# Fitting a minibinder to a Paenibacillus diphosphokinase

The surface this binder covers combines an exposed helix, acidic side chains on a neighbouring strand, and loops bearing arginines and a tryptophan. It belongs to 2-amino-4-hydroxy-6-hydroxymethyldihydropteridine diphosphokinase from Paenibacillus.

Target sequence: MNDGEKQSAEVCERAYIGLGSNIGDRERFLTEAVRLLQEHPKICVTGQSALYETDPVGYTDQAPFLNMAIEVTTTLSPEQLLEQLMETERQLGRVRDIRWGPRTIDLDMLIYGDVRRQQPDLILPHPRMHERAFVLIPLIEVLELHHQPQAAPLRAFLERAEGKEGVTLWKKMQ

Starting minibinder, 64 residues: MRRLTEARRVVAPYQEQIARAVERGEDVRAVRRAILREYQGLSDEEQEDVYYTIRRYLRLLGVR

All structures here are computer models, and every effect on binding is predicted from them rather than measured. Each mutant is built on the binder that is the running best, and compared with it.

## Leu4→Phe and Gln15→Ala

What happens with phenylalanine in the binder's opening loop and alanine in helix 1? Predicted affinity is higher, and both mutations carry forward. Leu4 lies against target Leu82, Glu83 and Met86, whereas Phe4 covers Met86 and Glu87. Ala15 keeps glutamine's contact with target Pro120. The ring may suit this helix face better, though neither mutation is tested alone.

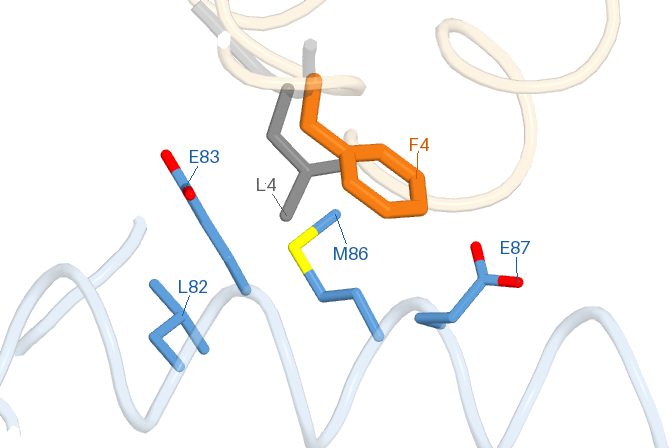
Leu4→Phe, with the old side chain gray, the new one orange, and target Leu82, Glu83, Met86 and Glu87 blue. Throughout, dashed lines are the polar contacts of just the one model drawn; a bond that most other predictions lack is treated as absent in the text.

## Tyr52→Ile

How does isoleucine compare with tyrosine in helix 3? It brings a predicted gain and joins the running best. Tyr52 rests on target Arg90, while Ile52 also reaches Met86 and Arg103. A compact, branched hydrocarbon plausibly fits better between methionine and the arginines' nonpolar stems.

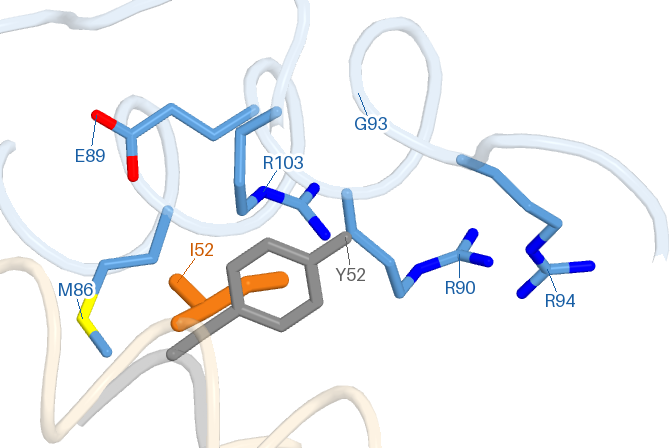
Tyr52→Ile among target Met86, Arg90 and Arg103.

## Arg32→Met, Glu48→Val and Ile52→Trp

What if helices 2 and 3 each shed a charge while position 52 grows? The predicted loss is large, so the mutant is dropped. Met32 loses contact with target Trp100, and Val48 cannot keep the salt bridge to target Arg103. Trp52 trades target Met86 for Gly93. Any of these could contribute.

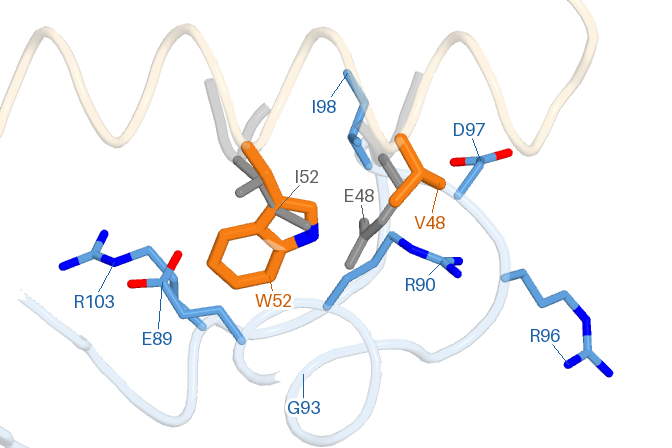
Ile52→Trp and Glu48→Val near target Arg90, Gly93, Asp97 and Arg103.

## Arg56→Tyr and Leu61→Lys

How do tyrosine and lysine fare late in helix 3? Predicted affinity is lower, and neither stays. Arg56 forms salt bridges with target Glu89 and Asp108, which neutral Tyr56 gives up while hydrogen-bonding to the backbone of target Asp121. Lys61 loses leucine's backbone hydrogen bond to target Arg128. Either loss may matter.

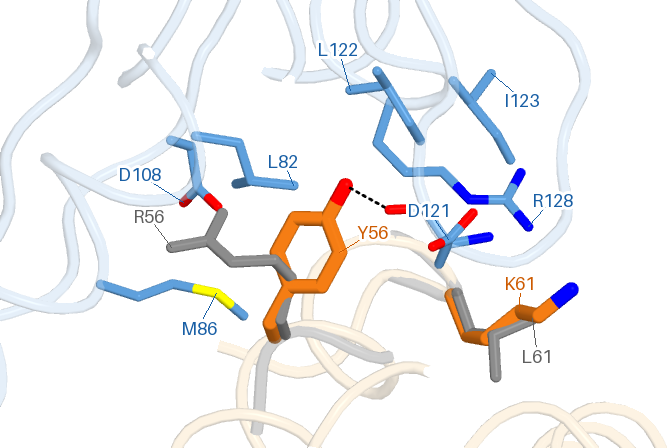
Arg56→Tyr and Leu61→Lys with target Asp108, Asp121 and Arg128.

## Val10→Ala, Thr53→Ile and Arg56→His

And histidine at 56, with alanine in helix 1 and isoleucine in helix 3? Predicted affinity is about the same, so the running best stands. Binder position 10 stays off the interface, and 53 only grazes target Met86. His56 loses arginine's salt bridges but hydrogen-bonds to target Glu89, which may partly compensate.

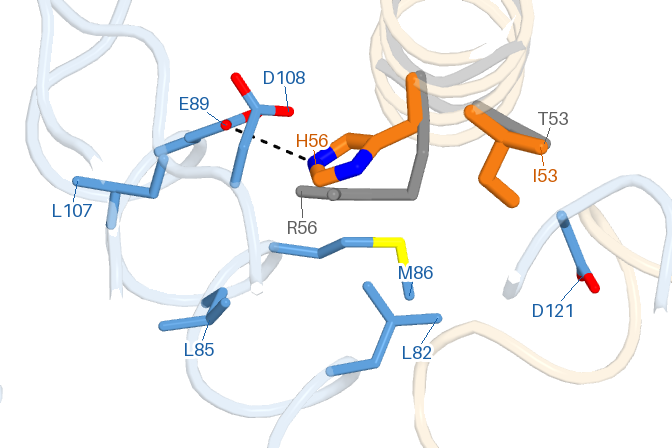
Arg56→His and Thr53→Ile beside target Met86, Glu89 and Asp108.

## Arg2→Lys and Phe4→Tyr

What do two conservative mutations do in the opening loop? They give a predicted loss and are discarded. Lys2 loses a marginal contact with target Glu83. Tyr4 sits on target Glu83 and Met86, leaving Glu87 and Arg90, so its added hydroxyl may displace the ring.

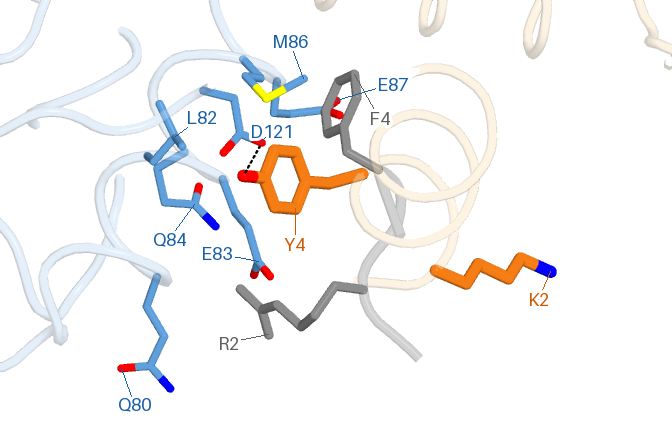
Phe4→Tyr and Arg2→Lys near target Glu83, Met86 and Glu87.

## Ile52→Leu, Arg59→Lys and Arg64→Lys

What follows from leucine at 52 and lysines in helix 3 and the tail? Predicted affinity is far lower, and none is kept. Leu52 loses target Met86. Lys59 retains the salt bridges, but not the packing on target Asp106 and Asp108 or the hydrogen bond to the Leu107 backbone. Lys64 lets go of target Phe65, Asn67 and Phe134. Arginine's flat, hydrogen-bonding head may offer more than charge.

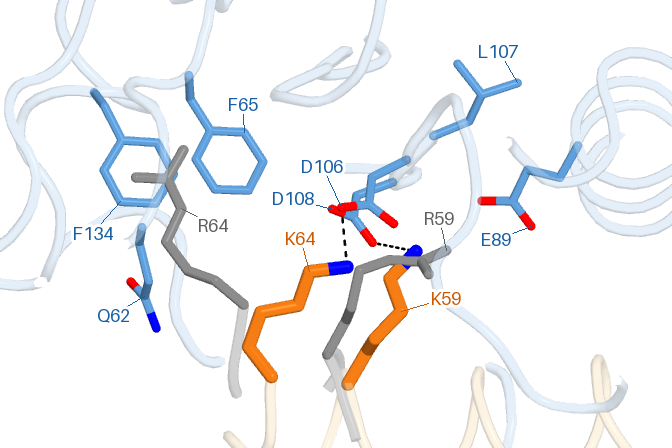
Arg59→Lys and Arg64→Lys with target Phe65, Asp106, Asp108 and Phe134.

## Arg3→Ser, Glu48→Asp and Thr53→Val

Suppose the opening loop takes serine, and helix 3 aspartate and valine? The result is a predicted gain, and all three carry forward. Ser3 removes a positive charge beside target Arg90, plausibly easing repulsion. Asp48 bridges to target Arg94 as well as Arg103, while Val53 still just brushes target Met86. Their contributions are not separated here.

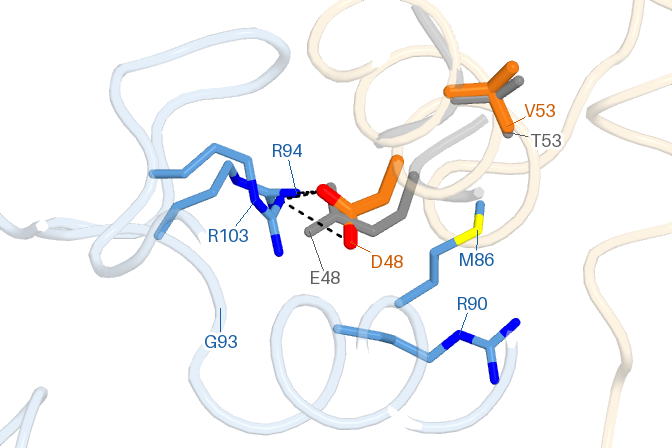
Glu48→Asp and Thr53→Val near target Met86, Arg94 and Arg103.

## Phe4→Leu, Arg32→Leu and Asp48→Glu

What if positions 4 and 48 revert while helix 2 takes leucine? Predicted affinity falls, leaving the running best in place. Leu32 still meets target Trp100, and Glu48 keeps the salt bridges. Leu4 loses the ring's contacts with target Glu83 and Arg90, making it the likeliest cause.

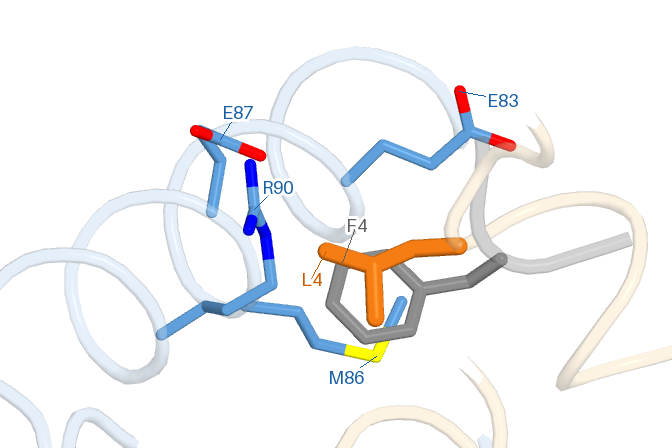
Phe4→Leu against target Glu83, Met86, Glu87 and Arg90.

## Tyr57→Trp

Does a larger ring matter at this helix 3 position? Predicted affinity hardly moves, and tyrosine stays. Tyr57 covers target Pro120 and Asp121, whereas Trp57 covers only Pro120, so the extra bulk seems to find no useful surface.

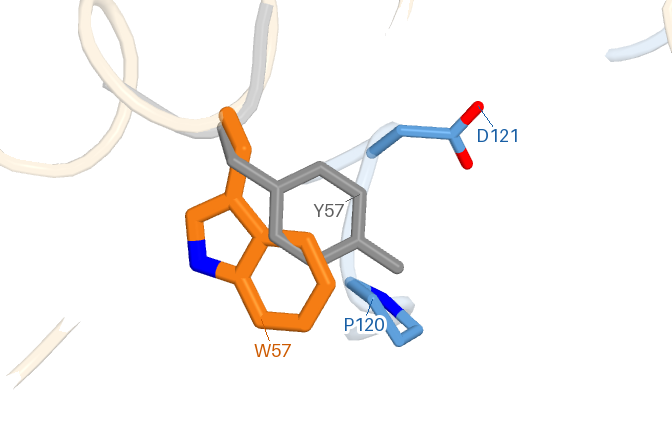
Tyr57→Trp beside target Pro120 and Asp121.

## Arg32→Phe

How does an aromatic ring do in helix 2? There is no clear predicted change, so arginine remains. Either side chain lies against target Trp100, suggesting that this contact needs no positive charge.

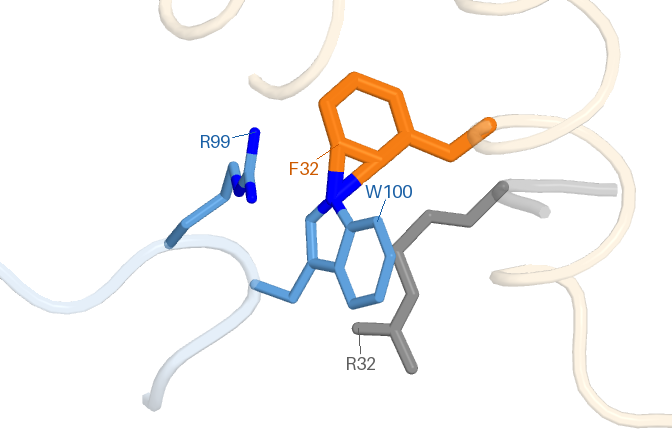
Arg32→Phe near target Arg99 and Trp100.

## Ile52→Tyr

What does restoring tyrosine to helix 3 do now? It produces a predicted loss, and isoleucine is retained. Tyr52 touches target Glu89 and Arg90 but gives up Met86 and Arg103, supporting the idea that isoleucine's shape fits this spot.

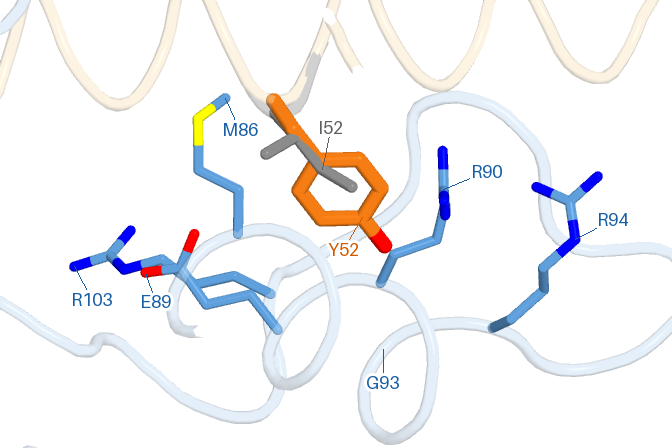
Ile52→Tyr among target Met86, Glu89, Arg90 and Arg103.

## Arg32→Tyr

What about a ring with a hydroxyl in helix 2? Predicted affinity stays level, and the mutation is not adopted. Tyr32 keeps target Trp100 and adds a hydrogen bond to target Arg99. Binder Asp44 loses its salt bridge to that arginine, perhaps offsetting the addition.

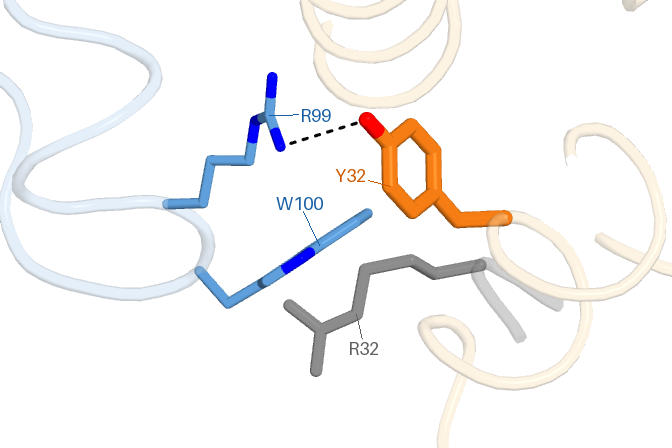
Arg32→Tyr with target Arg99 and Trp100.

## Ser3→Arg, Phe4→Leu and Asp48→Glu

How do these three starting residues fare on returning together? Predicted affinity is lower, so they are set aside. Arg3 again puts like charge beside target Arg90, and Leu4 covers less of the target helix. Glu48 preserves the salt bridges, which points toward the opening loop as the cause.

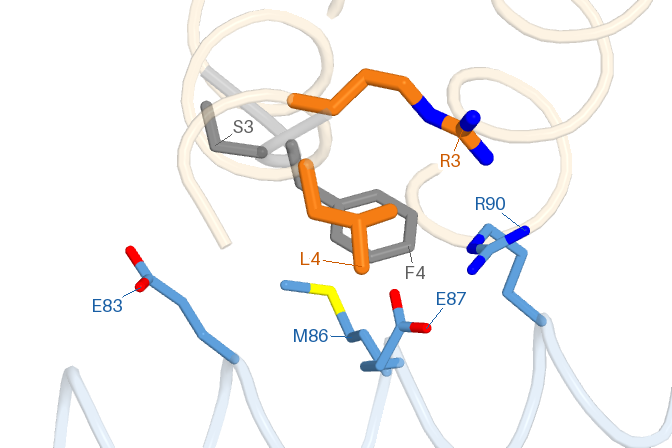
Phe4→Leu and Ser3→Arg near target Glu83, Met86, Glu87 and Arg90.

## Ser3→Tyr

What does a large, neutral residue do in that loop? Predicted affinity is essentially unchanged, and serine stays. Tyr3 leans on target Glu83, which serine only skims. The position apparently tolerates bulk without profiting from it.

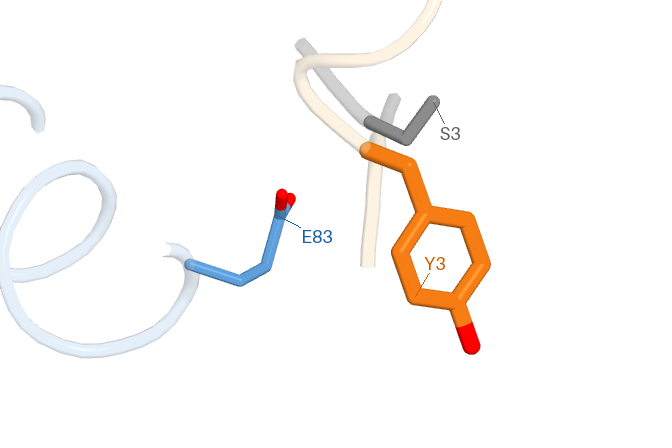
Ser3→Tyr beside target Glu83.

## Phe4→Val and Leu60→Asp

What comes of valine in the opening loop and aspartate late in helix 3? A predicted loss follows, and both are dropped. Val4 no longer reaches target Glu87 or Arg90. Leu60 nestles among target Asp121, Ile123, His126 and Pro127. Asp60 hydrogen-bonds to that histidine, but sheds much of the packing and brings negative charge near target Asp108. Both mutations could be costly.

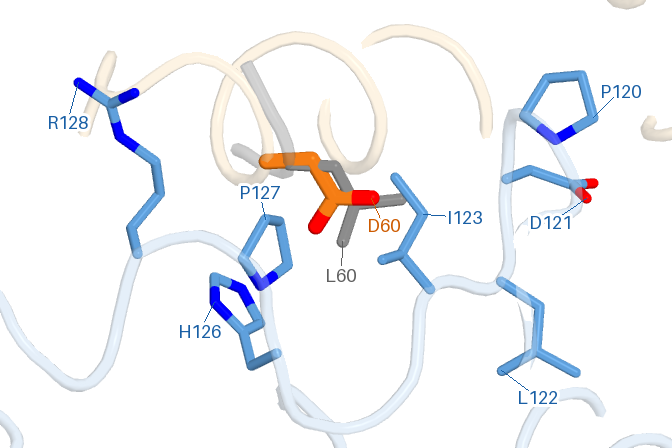
Leu60→Asp among target Asp121, Ile123, His126 and Pro127.

## Arg24→Asn and Arg32→Met

Does removing arginines from helices 1 and 2 matter? Predicted affinity holds steady, as does the running best. Binder position 24 makes no lasting contact either way. Met32 here maintains contact with target Trp100, hinting that methionine alone does not explain the earlier large predicted loss.

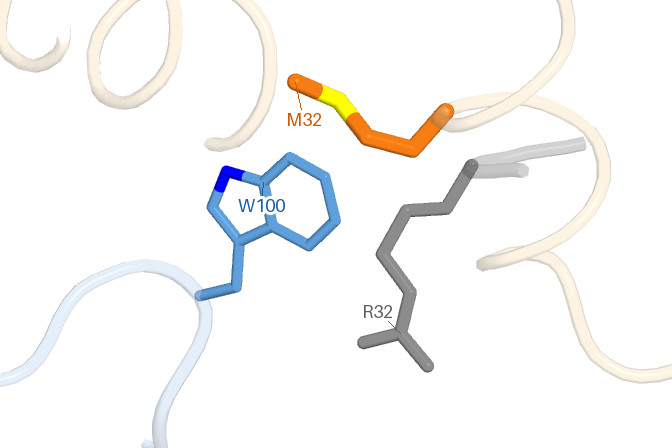
Arg32→Met against target Trp100.

## Asp48→Glu

What does lengthening this helix 3 acid do by itself? Predicted affinity is much the same, and aspartate stays. Both acids pair with target Arg94 and Arg103. The earlier outcomes involving this swap therefore probably arise from the accompanying mutations.

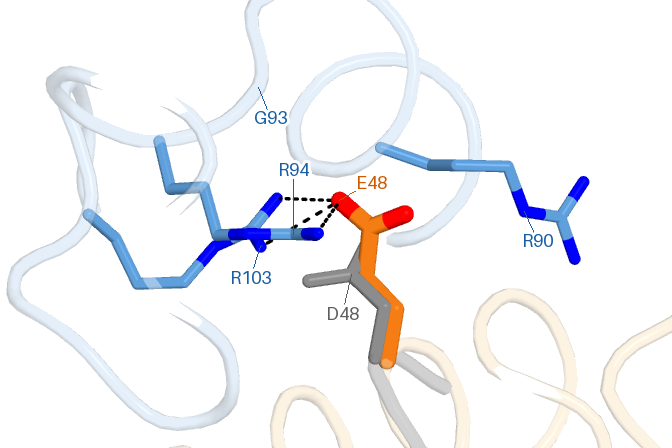
Asp48→Glu with target Arg94 and Arg103.

## The resulting design

The overall best carries Arg3→Ser, Leu4→Phe, Gln15→Ala, Glu48→Asp, Tyr52→Ile and Thr53→Val. Its predicted affinity is far higher than the starting binder's, and its interface is modelled with confidence.

Final sequence: MRSFTEARRVVAPYAEQIARAVERGEDVRAVRRAILREYQGLSDEEQDDVYIVIRRYLRLLGVR

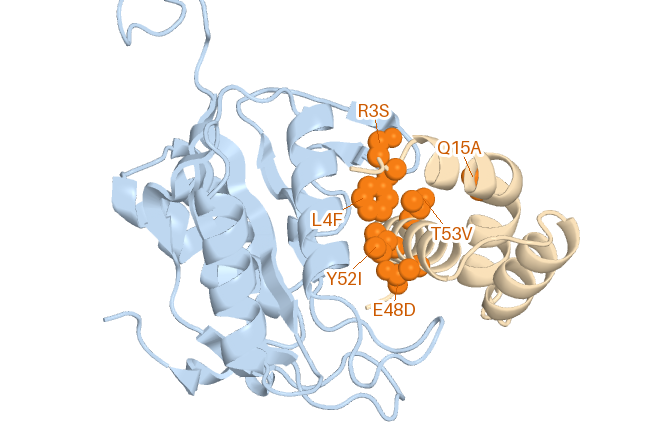
The final complex, with the target pale blue, the binder pale orange and side chains that differ from the start as orange spheres.

## What this target wants from a binder

The predictions favor well-fitted nonpolar side chains around target Met86 and Arg90. Isoleucine over tyrosine at binder position 52 is the clearest case, tested alone in both directions. Phenylalanine appears preferred at binder position 4, although it is always changed alongside other residues.

Binder helix 3 carries most of the modelled interface. Its Arg56 and Arg59 face the acidic patch around target Glu89 and Asp108, though a mutant with His56 is tolerated. Either acid at binder position 48 complements target Arg94 and Arg103. Binder Leu60 fills the surface near target Ile123 and Pro127, and the tail's Arg64 lies on target Phe65 and Phe134. Binder position 32 accepts varied large side chains, and 57 takes tyrosine or tryptophan.

With less certainty, because the mutations come in groups, the predictions favor a binder that avoids positive charge at 3, valine at 48, tryptophan at 52, tyrosine at 56, an acid at 60, and lysine in place of arginine at 59 and 64.